Q: The target is a DUF2917 family protein from Rhodobacterales: MPQDPFRNHATSLHGPASSLEIVVPDDDTDLPRIPRALCVGESGWVSVVTASGETGDVFIAAGVPFPLRVRRVRASGTTATGLRGLL

The starting nanobody is: EVQLLESGGGLVQPGGSLRLSCAASGRTEGLFSMGWFRQAPGKGREFVATIILSTGSPYYGDSVKGRFTISRDNSKNTAYLQMNSLRAEDTAVYYCAAQSAIDSDDDEPSRIQYWGQGTQVTVSS

How does it sit?

A: All structures and binding effects here are computed, not measured. Numbering runs sequentially along each chain, without an antibody scheme.

The binder covers a largely hydrophobic surface. Its framework residues Phe37, Phe47 and Trp115 gather around target Trp45 and Phe59, while CDR1 and CDR2 converge on target Val64. CDR3 lies over target Val58 and Phe66 to Leu68.

Q: How does predicted affinity change with I52F/A101D/R111S/I112D?

A: It falls sharply against the start, our initial reference, and no reliable pose emerges. Binder Ala101 and Ile112, in CDR3, originally touch target Pro67, Val58 and Leu68. Burying aspartates there is probably costly, though no mutation is isolated.

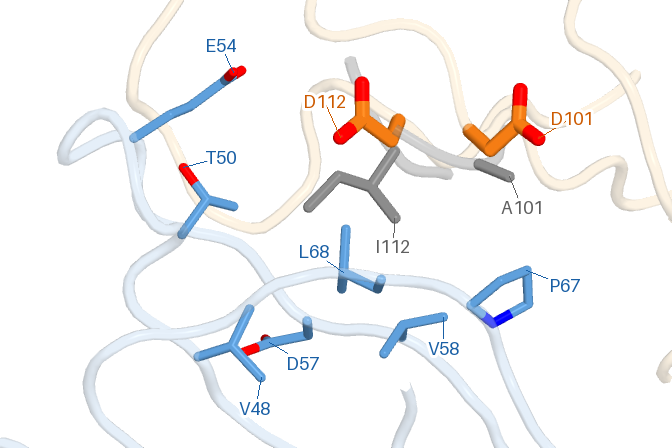
I112D/A101D overlaid on the reference pose, old side chains gray and new orange, with target Val58, Pro67 and Leu68 blue. Only one of the repeated predictions is pictured each time, with dashes for its possible hydrogen bonds; the text follows the consensus of the predictions, so the two can differ.

Q: Does F32Y/Q99R/S100R/S110L hurt binding?

A: Yes, badly, the model predicts, and the placement becomes uncertain. In the reference, CDR1's Phe32 nestles against target Val64, Phe66 and Pro67. An added hydroxyl and two arginines may suit this greasy patch poorly.

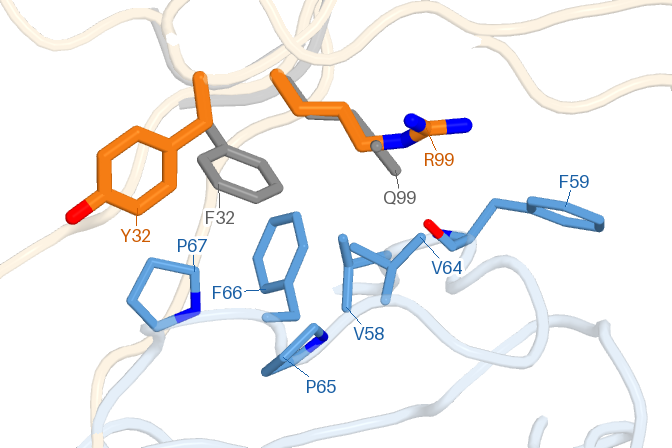
Q99R/F32Y on the reference pose, with target Val58, Val64 and Phe66.

Q: Does I52P/Y59A/R111S/I112L make a weaker binder?

A: Yes, far weaker in prediction, with no dependable pose. CDR2's Ile52 and Tyr59 both cover target Val64 in the reference. Alanine would remove much of that cover, and proline could distort the loop.

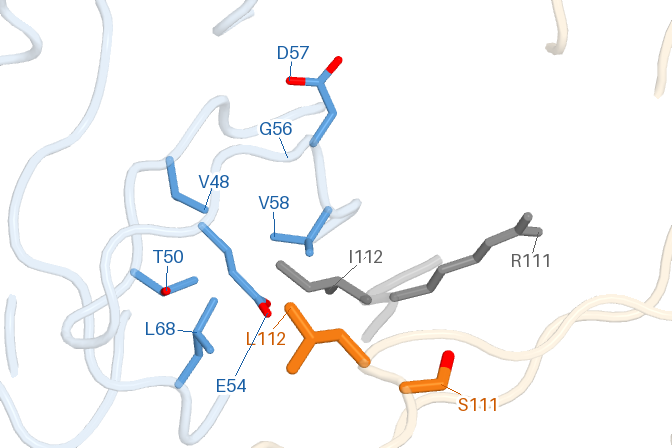
I112L/R111S with target Glu54, Val58 and Leu68.

Q: Should I52T/Y59R/E108I/Q113Y go into affinity maturation?

A: No; it is predicted to undermine binding severely, leaving the arrangement unresolved. Replacing binder Glu108 removes a like charge near target Glu54, but more polar CDR2 residues beside target Ala61 and Val64 may outweigh any relief.

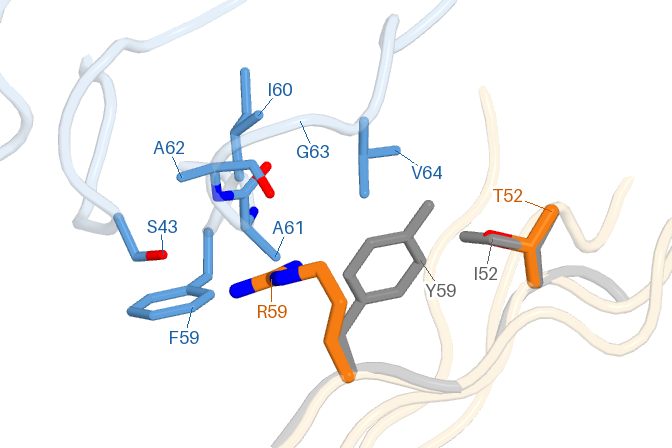
Y59R/I52T on the reference pose, with target Ala61 and Val64.

Q: Is Q99K beneficial, detrimental or neutral?

A: Strongly detrimental to modelled binding. CDR3's Gln99 rests against target Val58 and Phe66 and hydrogen-bonds to the backbone of target Phe59. Lysine yields no trustworthy pose, perhaps because it trades a neutral amide for a charge in hydrophobic surroundings.

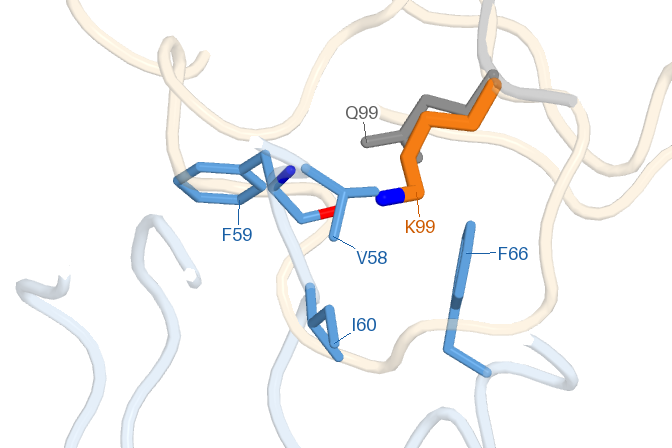
Q99K on the reference pose, with target Val58, Phe59 and Phe66.

Q: Is F32W/Y59S/Q99N/R111K an improvement over the reference?

A: No, a large predicted step backward, without a settled pose. The binder's shorter Asn99 may miss the backbone hydrogen bond, Ser59 gives up a contacting ring, and Trp32 may crowd its site.

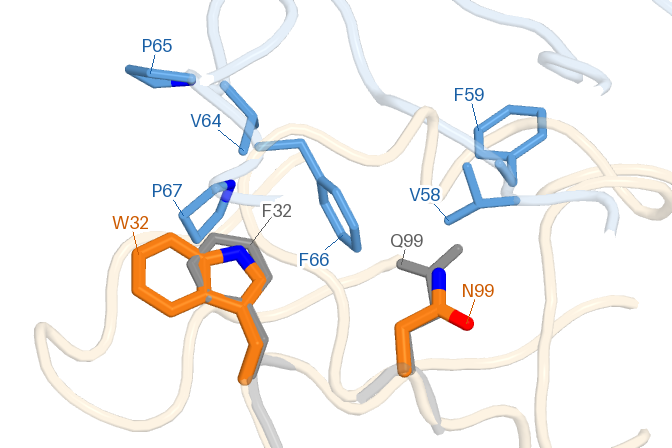
F32W/Q99N on the reference pose, with target Phe59, Phe66 and Pro67.

Q: What happens to predicted affinity with F32Y/Y59L/I102V/S110R?

A: It drops steeply, and the candidate cannot be placed reliably. Both altered aromatics touch target Val64 in the reference, while CDR3's Ile102 meets target Thr50 and Leu68. Reshaping them together plausibly loosens the fit.

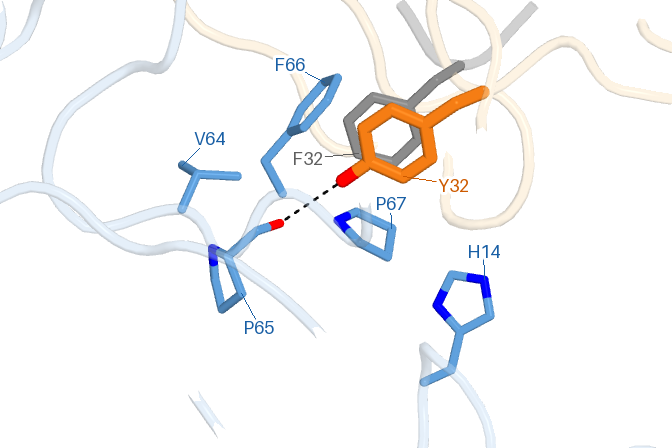
F32Y with target Val64, Phe66 and Pro67.

Q: Does D105E hurt binding?

A: No, predicted binding is essentially unchanged. Neither acid makes lasting contact with the target from this CDR3 position, and the charge is conserved. The start remains the reference.

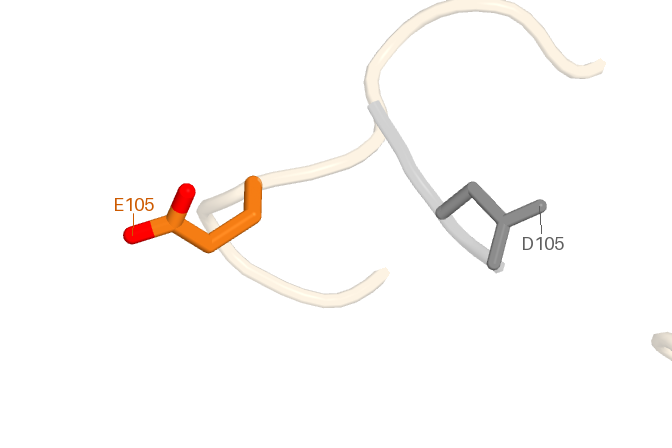
D105E, with the old binder overlaid on the new pose and no target residue nearby.

Q: Does I112L weaken the binder?

A: No, it is predicted to bind far more strongly. Leu112 keeps isoleucine's contacts with target Val58 and Leu68 and adds Gly56. Elsewhere, binder Asp103 gains hydrogen bonds to target Thr50 and the backbone of target Ser52. Moving the side-chain branch outward may let CDR3 settle more closely. This candidate becomes the reference.

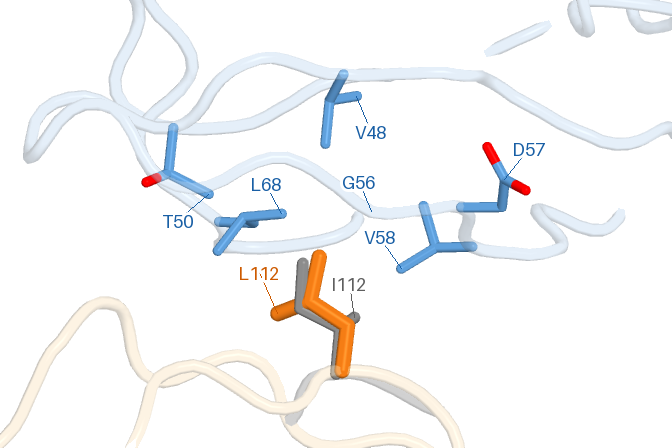
I112L with target Gly56, Val58 and Leu68.

Q: Should T50A/A101V/S110I/L112I be carried forward?

A: No; modelled binding suffers greatly, with no clear pose. It reverses the helpful leucine mutation, and valine may crowd target Phe66 and Pro67, where binder Ala101 fits. Isoleucine also replaces the binder's polar Ser110 beside target Glu54.

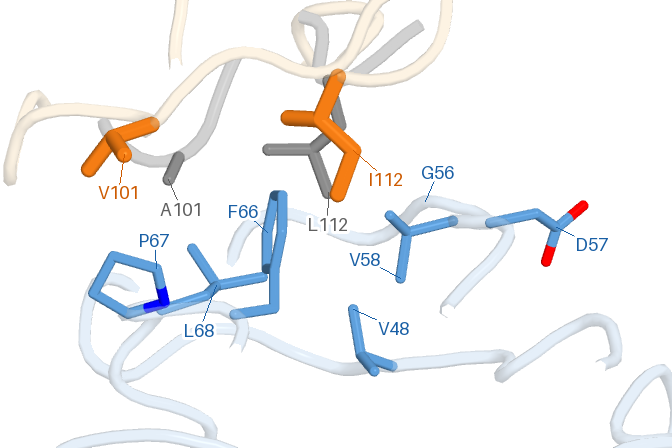
L112I/A101V with target Val58, Phe66 and Pro67.

Q: Which label fits S100A: beneficial, detrimental or neutral?

A: Detrimental, by a wide predicted margin. Either residue only grazes target Phe66, but binder Tyr59 loses its contact with target Ala61, and binder Asp103 its packing against target Ser52. The local contacts don't explain so large a drop.

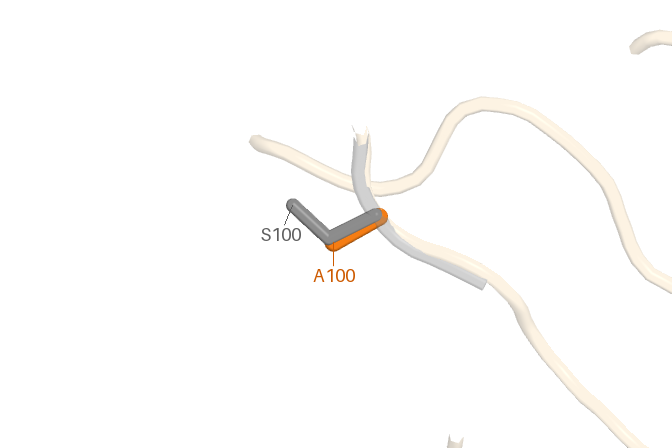
S100A, with no target residue close enough to show.

Q: Does F32W/Y59F/Q99V/S104N improve on the reference?

A: No, it is a major computed setback, and its pose is doubtful. Valine cannot make binder Gln99's side-chain hydrogen bond to target Phe59, and tryptophan may be too bulky against target Phe66.

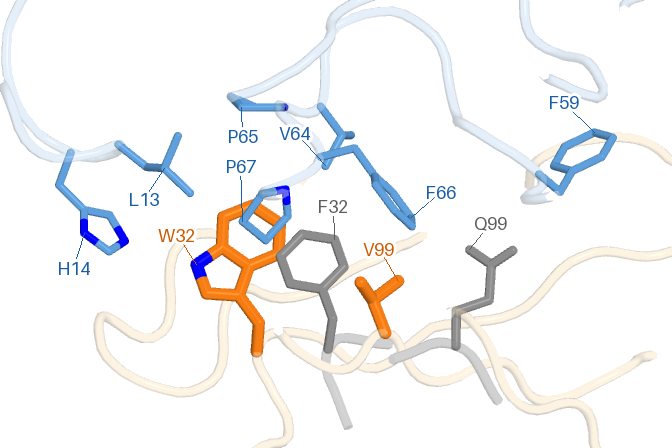
F32W/Q99V with target Phe59, Val64 and Phe66.

Q: How does predicted affinity respond to A101E?

A: It plunges, and no convincing complex forms. Binder Ala101 tucks against target Phe66 and Pro67, which probably offer glutamate neither room nor a partner for its charge.

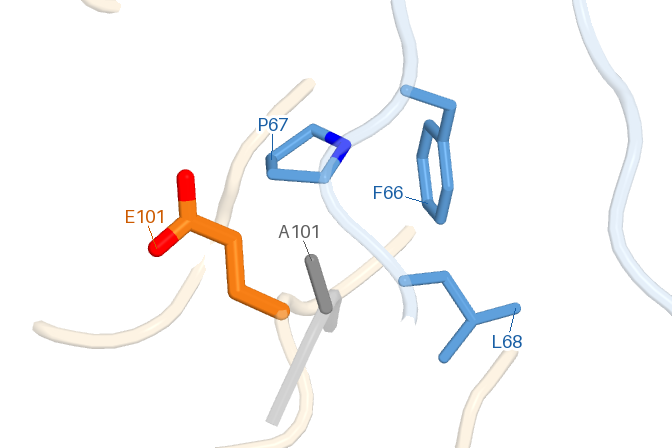
A101E with target Phe66, Pro67 and Leu68.

Q: Does Y59D harm binding?

A: Yes, severely in the prediction, leaving no credible pose. Binder Tyr59 spreads its ring over target Ala61 and Val64. A short, charged aspartate is presumably poor cover for these nonpolar residues.

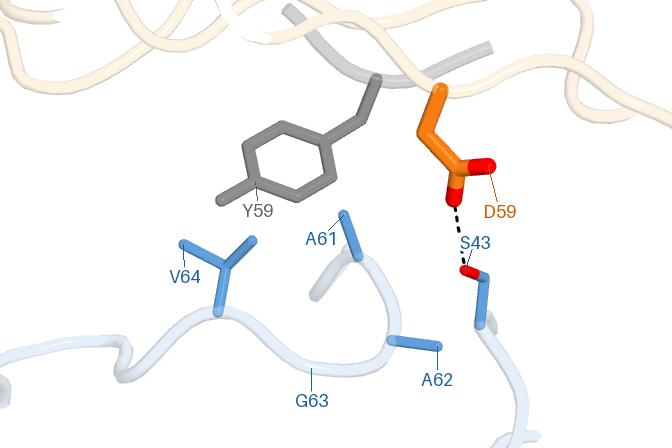
Y59D with target Ala61, Gly63 and Val64.

Q: Is F32Y/T50Y/S104T/L112W a weaker binder?

A: Yes, it is expected to be much weaker, and its position is unclear. Tryptophan may overfill binder Leu112's site by target Val58. Tyrosine also adds bulk at binder Thr50, which only brushes target Ala61.

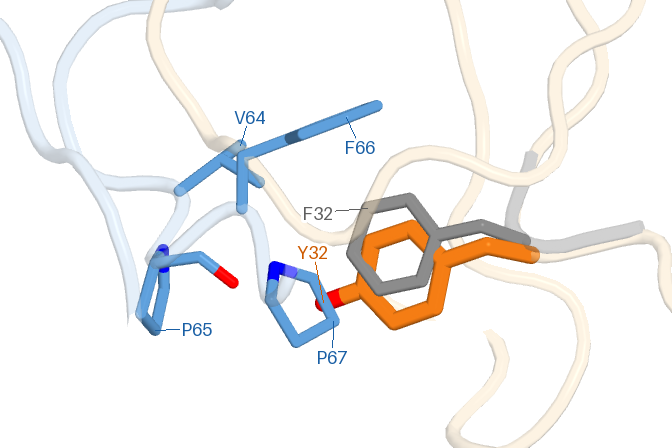
F32Y on the reference pose, with target Val64, Phe66 and Pro67.

Q: Does Y59T/S100D/S104N/S110N belong in affinity maturation?

A: No; predicted binding deteriorates greatly, with no firm placement. Losing binder Tyr59's ring over target Val64 and adding a charge near target Phe66 are both plausible causes.

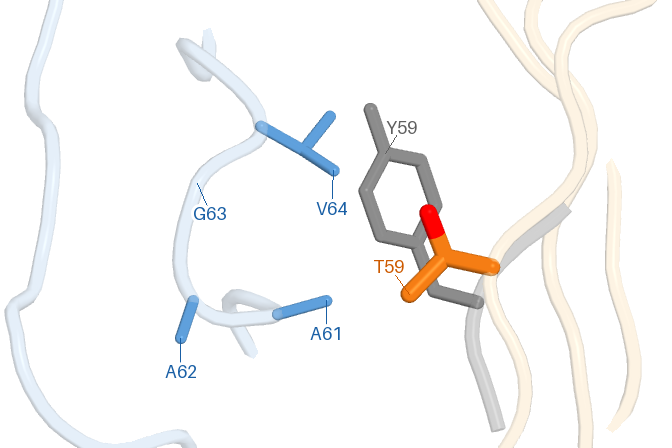
Y59T with target Ala61 and Val64.

Q: Would you call S100A/D103H/D105E/Q113I beneficial, detrimental or neutral?

A: Beneficial in the prediction, so it becomes the reference. Binder residue 103 trades aspartate's hydrogen bonds around target Thr50 to Ser52 for histidine's contact with target Pro67. Binder Ile102 gains packing against target Leu68 and backbone-to-backbone hydrogen bonds with target Pro67 and Arg69, suggesting a strand-like pairing.

Binder Ile113 touches target Trp45 as glutamine did, while binder Ala100 and Glu105 stay peripheral. No single mutation can take the credit, and since S100A alone fares badly, its effect seems to depend on context.

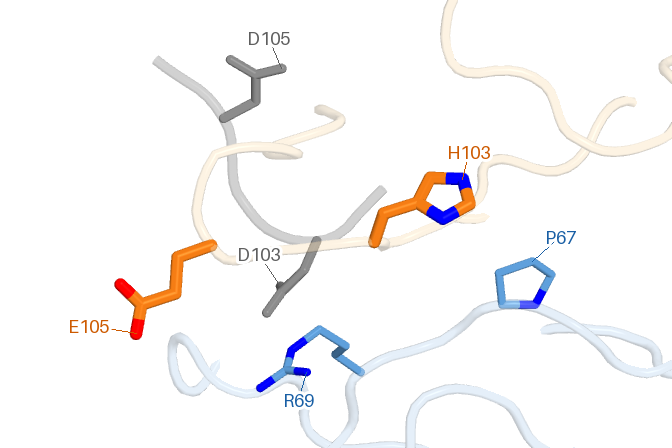
D103H/D105E with target Pro67 and Arg69, the old binder overlaid on the new pose.

Q: Is I102L an improvement over that reference?

A: No, a predicted step backward. Binder Leu102 merely skims target Pro67, losing the backbone pairing and the contacts with target Leu68 and Arg69. Binder His103 also leaves target Pro67. Isoleucine's branch near the backbone may favor the extended shape that pairing needs.

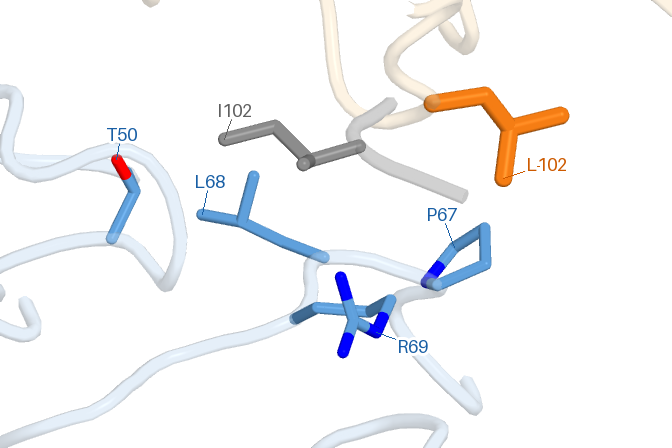
I102L with target Pro67, Leu68 and Arg69.

Q: Which design comes out best?

A: The one carrying S100A/D103H/D105E/I112L/Q113I, predicted to bind far better than the start, with a confidently modelled interface: EVQLLESGGGLVQPGGSLRLSCAASGRTEGLFSMGWFRQAPGKGREFVATIILSTGSPYYGDSVKGRFTISRDNSKNTAYLQMNSLRAEDTAVYYCAAQAAIHSEDDEPSRLIYWGQGTQVTVSS

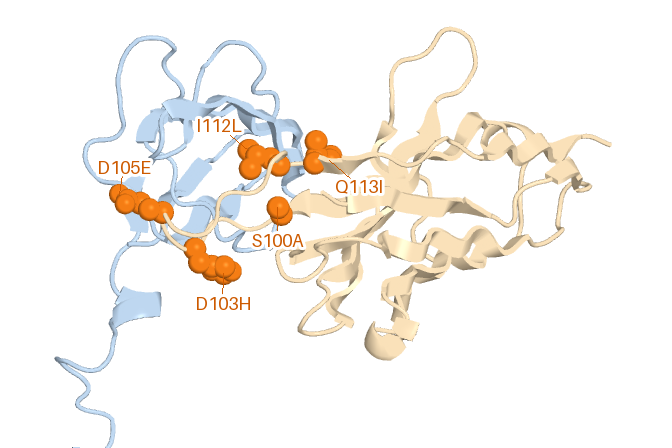
The final complex, target pale blue and binder pale orange, with mutated side chains as orange spheres.

Q: What does this target want from a binder?

A: The predictions favor closely fitted hydrophobic cover, with hydrogen bonds to the target's backbone. On the binder, that means Tyr59's ring over target Ala61 and Val64, Gln99's neutral amide at target Phe59, and a small Ala101 against target Pro67. Shape matters even between isomers: leucine is preferred at 112, beside target Gly56 and Val58, but isoleucine at 102, along target Pro67 to Arg69.

Binder Phe32, Ile52, His103 and Ile113 also make contacts, though none is mutated alone, and the framework aromatics on target Trp45 and Phe59 are never varied. The predictions argue against the charges tried at binder positions 59, 99 and 101 and, less certainly, against extra bulk at 32 and 112.